The starting design is an 87-residue minibinder that sits against a SnoaL-like domain-containing protein from Sphingomonadaceae, mainly through its second and third helices. All structures and binding outcomes described here are computed, not measured.

Target sequence: MQDRQEIADILHQYCRGMDLLDLDLLAGAFTEDGFLDIGPDPRLQTRGAGNIYEAMKRMKRFSRSSHHLSNIQIAFESADRARCTSYIMAWHETPDGHTGTMMGQYHDKLVRTPAGWRIAERQLRMSGNDAGFQTNVHKAERNQL

Starting design: GVDYDEQIQDLEDLAEEVRERAEENGGELTDDDVDEFLEKIKEILKEAGVSPIMVYFAVVMAAEVDADVLAEAIEQAIEKLRALEAQ

The predicted pose of the binder on its target:
Amino acid sequence: MQDRQEIADILHQYCRGMDLLDLDLLAGAFTEDGFLDIGPDPRLQTRGAGNIYEAMKRMKRFSRSSHHLSNIQIAFESADRARCTSYIMAWHETPDGHTGTMMGQYHDKLVRTPAGWRIAERQLRMSGNDAGFQTNVHKAERNQL
Amino acid sequence: GVDYDEQIQDLEDLAEEVRERAEENGGELTDDDVDEFLEKIKEILKEAGVSPIMVYFAVVMAAEVDADVLAEAIEQAIEKLRALEAQ
């Protein structure tokens, strides 16, 4: 119970960091050597909390965002390691007031550190969006019946 | 229907300008270059009545924005305009 709440809190911290553009809050959700993979281009794969801090400055090009996390599924591998899948729906606004929403999943590896649970690895997989965007994404796959 | 030939030509010209700027800079674009090109794309799409939101996602989803990223974003905008012409 306590571990599930702590994991959820750290996943939400990432979202708050994104929406506030609070890069310390965002990078602080990761282990020191954490890995963030937001797309198949190697340039979208960032290792190290400090490097994540620098890379996520690119979100400044949106004027606003709102990240909403749900469907959190946690599988504990040990007392100190977990895997998590969560769903993300993220509304974005440009400086001129145009909007678009991305829907996807985070596939995470989490570890317990002396400071608490932290994200060791996060992969974004995109389910879809209403913005017409289709490049540089890992696609969330559906079973084919 | 609506004719977007002028905006498509403007976007094609802009894609060439992007490549020329990158050649001048040794294959890279500065943040100021990217912001300048985004503004130009936005103005062309505004004249067409089309949202620039797809271009913003394309730029944000690139860890480093170079001429290829911008050219691809412009090509997607052109394809959007062509699809609207076909309606």

Binder helix 3 lays I53, Y56, F57, V60 and M61 across a largely nonpolar target surface that includes I38, M59, F62, A131 and F133. On binder helix 2, D31 and D35 form salt bridges with target R61, and D31 also reaches K60. Each round tests a replacement on the template, the best design so far.

Round 1 tests F57M. Binder F57 packs against target F62, H92, G100, M102, A131 and F133. In the F57M variant, predicted recognition of the target is intact, and the template is unchanged. Methionine keeps F62, H92 and M102 but gives up the others, suggesting that a flexible nonpolar chain can stand in for the ring.

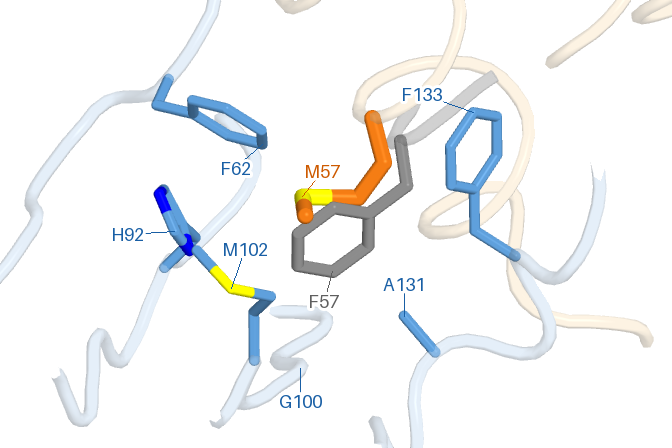
F57M with target F62, H92, G100, M102, A131 and F133; in close-ups the old side chain is gray, the new one orange and target residues blue. Here and below, any dashes link polar atoms that lie close in one sampled model; the discussion ignores those that don't recur across predictions.

Round 2 tests S51V, in the loop before helix 3, where the serine rests against target H98. The expected effect on affinity is detrimental, so serine stays. Valine also touches H98, and the contacts offer no clear explanation. A branched side chain may suit the entry to the helix less well.

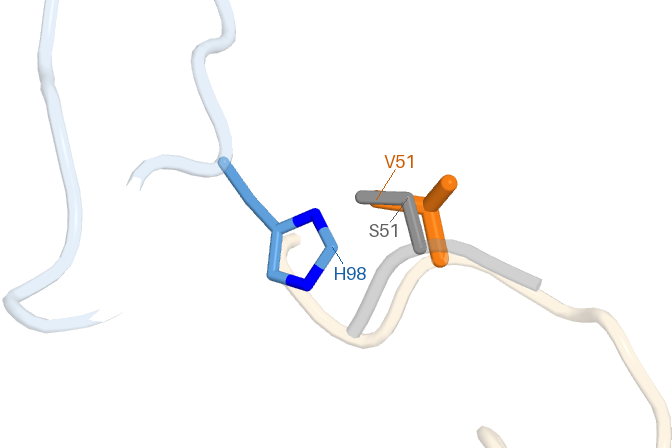
S51V with target H98.

Round 3 tests Y56V. The binder's tyrosine lies against target R61, F62, T94 and P95. The change is predicted to be neutral for binding and is not adopted. Valine retains all but P95, so neither the ring nor its hydroxyl appears essential.

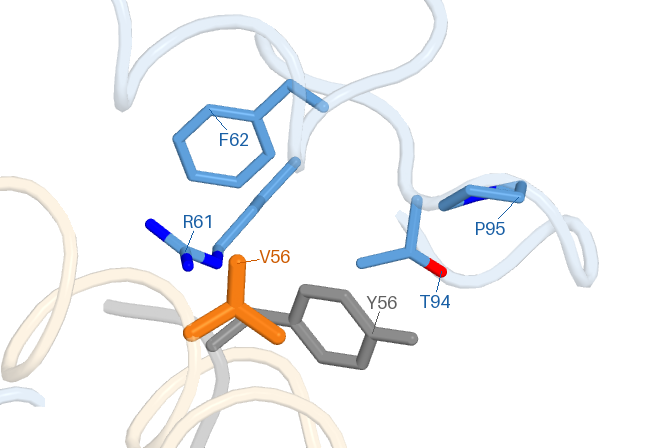
Y56V with target R61, F62, T94 and P95.

Round 4 tests Y56T, replacing the same tyrosine against target R61, F62, T94 and P95. The computed effect is unfavorable for binding, and tyrosine remains. Threonine touches the same residues as valine and has nearly the same shape. The likely difference is a hydroxyl in place of a methyl group, close to a surface that favors nonpolar contact.

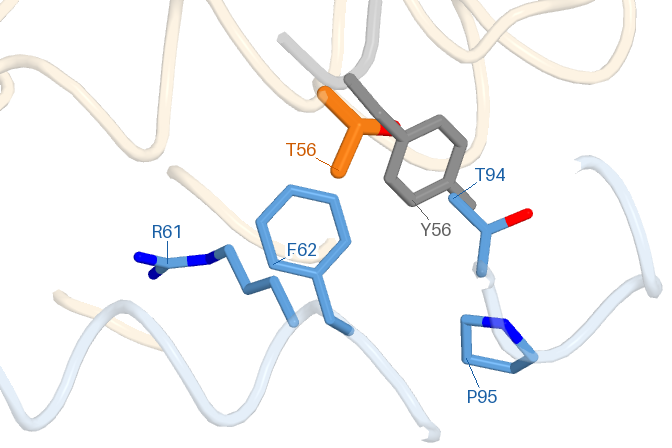
Y56T with target R61, F62, T94 and P95.

Round 5 tests E72Y on binder helix 4, where the glutamate only grazes target T135. Relative to the template, E72Y is predicted to be neutral for binding, and it is set aside. Tyrosine hydrogen-bonds to T135, including its backbone, and packs against N136, while binder A58 loses target F133. The new bonds may do little more than replace bonds to water.

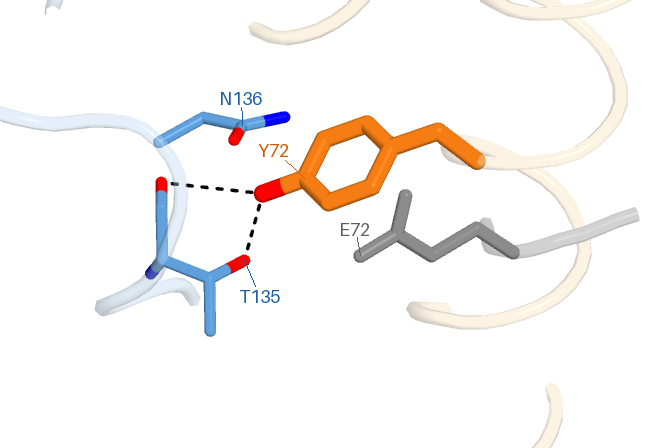
E72Y with target T135 and N136.

Round 6 tests L38D on helix 2, where the leucine makes only slight contact with target R61. Modelled recognition of the target is poorer in this variant, so leucine is retained. Aspartate forms a salt bridge with R61, but binder D31 loses its bridges to K60 and R61. The new pair probably does not repay the loss of leucine's nonpolar bulk.

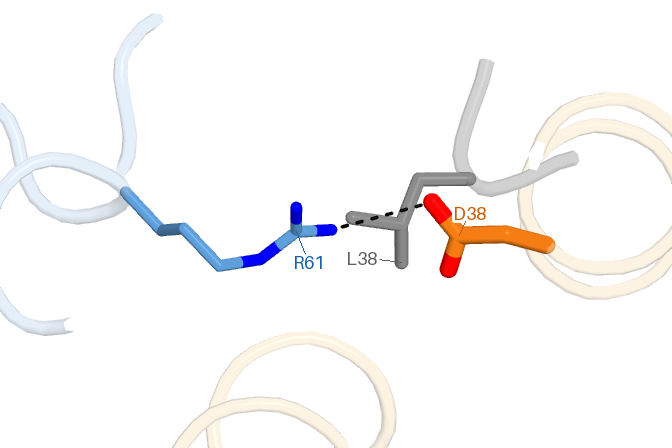
L38D with target R61.

Round 7 tests M61L. The binder's methionine packs against target I38 and F133. The expected effect on affinity is beneficial, and the variant becomes the template. Leucine keeps the same partners, and binder E72 gains a salt bridge with target R43. A less flexible side chain may fill this nonpolar site at a lower cost in lost motion.

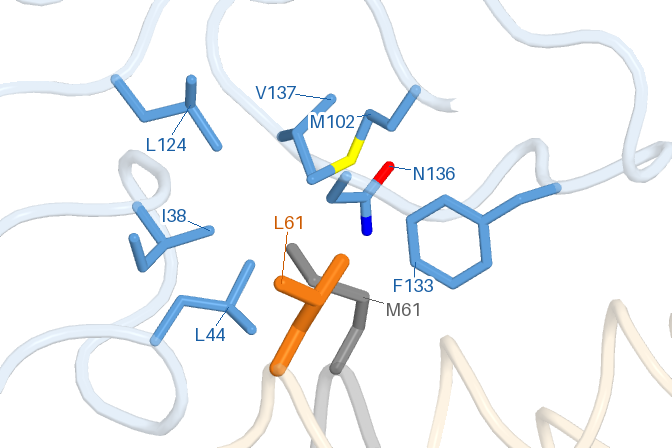
M61L with target I38, L44, M102, L124, F133, N136 and V137.

Round 8 tests A62F in the loop after helix 3, where the alanine has a backbone hydrogen bond to target R58. The change is predicted to hurt binding and is discarded. The ring reaches target D41, R43, L44 and N136, but binder A63 loses its backbone hydrogen bonds with R43 and R58. Although binder V60 and L61 now bond to R58, the added bulk seems to displace a closely fitted loop.

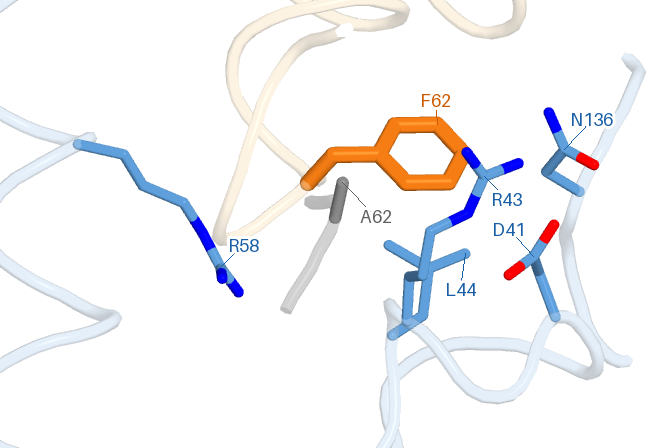
A62F with target D41, R43, L44, R58 and N136.

Round 9 tests K42D on helix 2, where the lysine forms a salt bridge with target D96. The computed effect is favorable for binding, and D42 joins L61 in the template. The aspartate lies near the like charge of D96, which alone would not explain a gain. However, binder L38 now packs against target R61, and M54 against F133. A more acidic helix may sit better beside target K60 and R61.

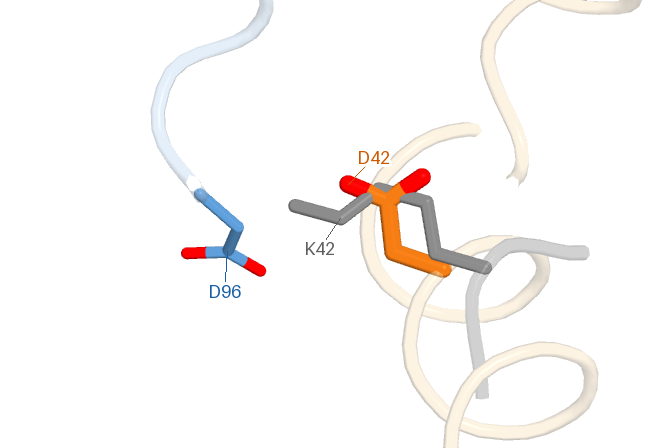
K42D with target D96.

Round 10 tests F57E. In the present template, the ring contacts target F62, H92, G100, A131 and F133. F57E is likely to be detrimental to binding, according to the prediction, so phenylalanine stays. Glutamate touches F62, M102 and F133 and approaches the like charge of target D130. Since methionine was tolerated here, the probable cost is a charge buried in a nonpolar site.

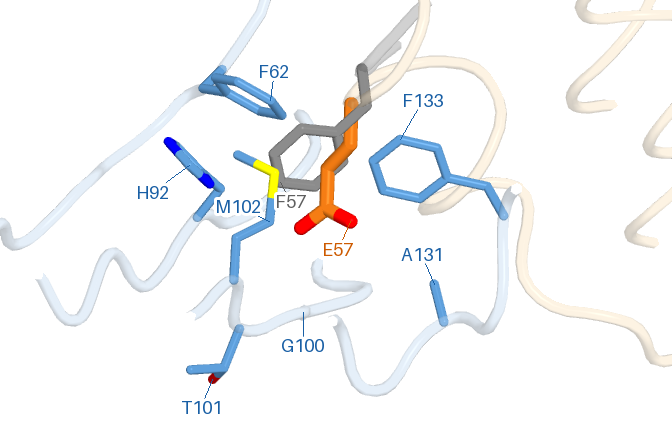
F57E with target F62, H92, G100, T101, M102, A131 and F133.

Round 11 tests E64D, at a loop glutamate that just brushes target R43 and R58. Predicted recognition of the target is intact in the variant, which is not carried forward. Aspartate only skims R43, and binder D66 gains a salt bridge to that arginine. Side-chain length seems to matter little at so peripheral a position.

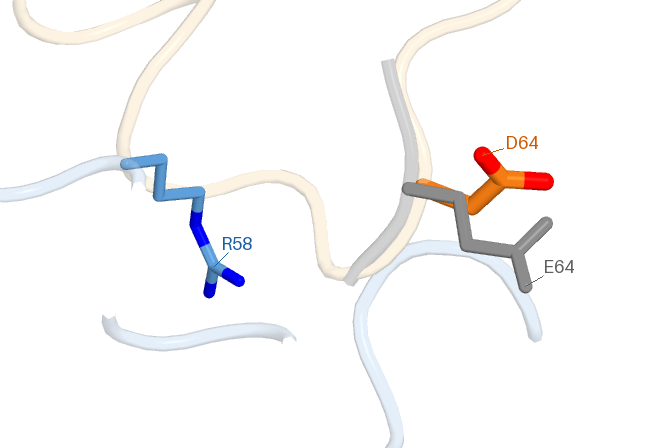
E64D with target R58.

Round 12 tests L38A, now that the leucine packs against target R61. The expected effect on affinity is strongly detrimental, and leucine is kept. Alanine makes no lasting contact with the target, and binder D31 again loses its salt bridges. Together with L38D, this suggests that the position needs a large nonpolar side chain, perhaps to support both the arginine's hydrocarbon stem and the binder's own helix packing.

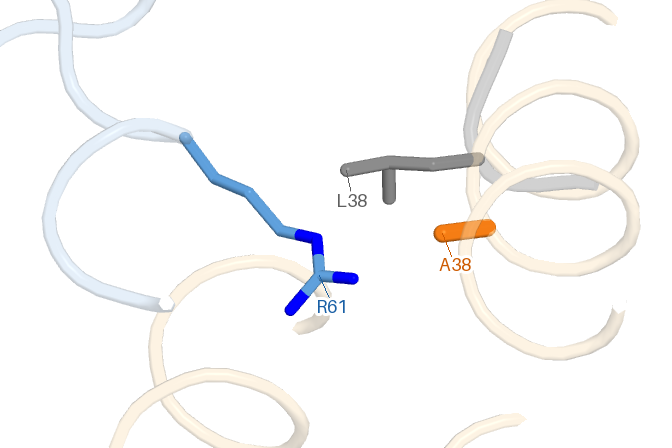
L38A with target R61.

Round 13 tests V69M on helix 4, where the valine lies against target R43. The change is modelled as neutral for binding, leaving the template as it is. Methionine also packs against R43, and either nonpolar chain apparently serves. Binder D66 gains a salt bridge to R43 while D31 loses its bridges to K60 and R61, so their loss does not always bring a worse outcome.

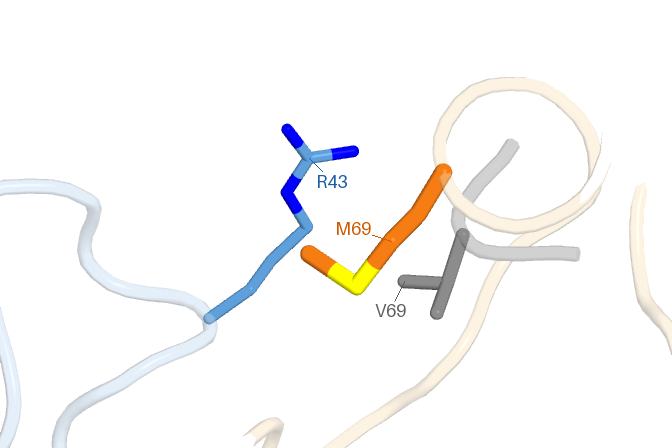
V69M with target R43.

Round 14 tests E39D on helix 2, where the glutamate has no persistent contact with the target. The computed effect is favorable for binding, and D39 enters the template. Binder D39 and D42 both now form salt bridges with target R61, and D35 pairs with K60 as D31 lets go. D42 also moves clear of target D96. The shorter side chain seems to let the helix's acidic residues line up better with the basic patch.

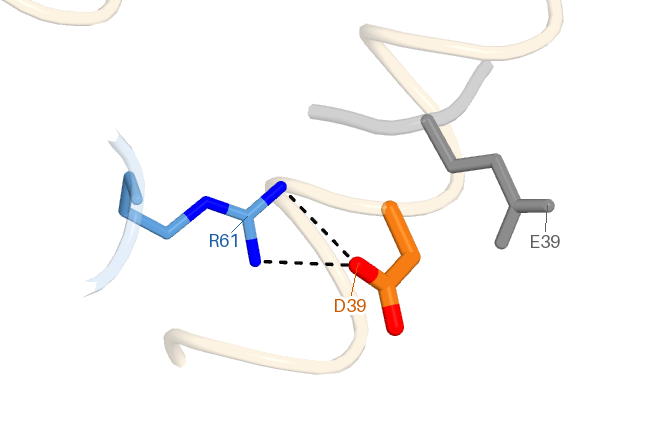
E39D with target R61.

Round 15 tests D42L, removing an aspartate that now pairs with target R61. Relative to the template, D42L is predicted to be detrimental to binding, so aspartate remains. Leucine hardly reaches R61, and binder D35 loses its bridge to K60. With aspartate outperforming both lysine and leucine, negative charge is probably what this position contributes.

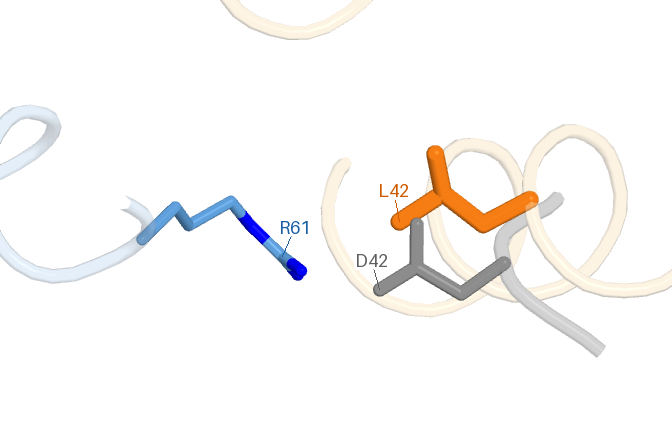
D42L with target R61.

Round 16 tests I53T near the start of helix 3, where the isoleucine packs against target F62, T94, T99 and A131. Predicted recognition of the target is better in the I53T variant, which becomes the template. Threonine packs against A131 and hydrogen-bonds to its backbone, and binder M54 adds a backbone-to-backbone bond with the same residue. These bonds likely anchor the end of the helix well enough to outweigh the lost packing. Unlike threonine at position 56, this one finds a partner for its hydroxyl.

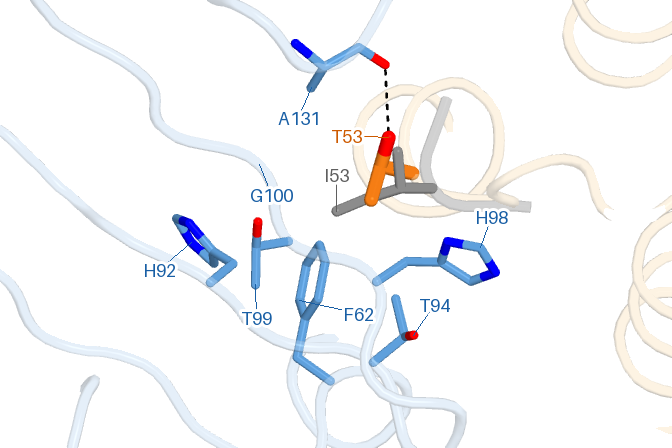
I53T with target F62, H92, T94, H98, T99, G100 and A131.

The best design overall carries E39D+K42D+I53T+M61L. It is predicted to bind far better than the starting design, and its interface is modelled with confidence.

Final design: GVDYDEQIQDLEDLAEEVRERAEENGGELTDDDVDEFLDKIDEILKEAGVSPTMVYFAVVLAAEVDADVLAEAIEQAIEKLRALEAQ

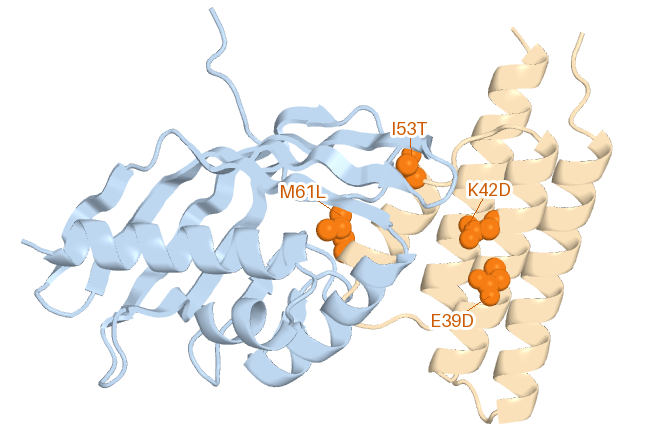
The final complex, with the target in pale blue, the binder in pale orange and side chains that differ from the start as orange spheres.

For this target, the predictions favor a nonpolar face on binder helix 3 with polar anchors around it. Position 57, against target F62, H92 and M102, takes phenylalanine or methionine but not glutamate. Position 56 accepts tyrosine or valine and fares worse with threonine. Leucine is preferred to methionine at 61, against target I38 and F133. At the start of the helix, threonine at 53 bonds to the backbone of target A131, and serine is favored over valine at 51.

On binder helix 2, the predictions favor aspartates at 39 and 42 to pair with target R61, alongside D35 facing K60. Leucine at 38 packs against R61 and should be neither shortened to alanine nor exchanged for aspartate. Binder position 62 is best kept small, so that the loop can hold its backbone bonds to target R43 and R58. The replacements tried at 64, 69 and 72 make little predicted difference. Extra contacts alone are a poor guide: a new salt bridge or aromatic contact is best avoided when it costs nonpolar packing or disturbs the backbone fit.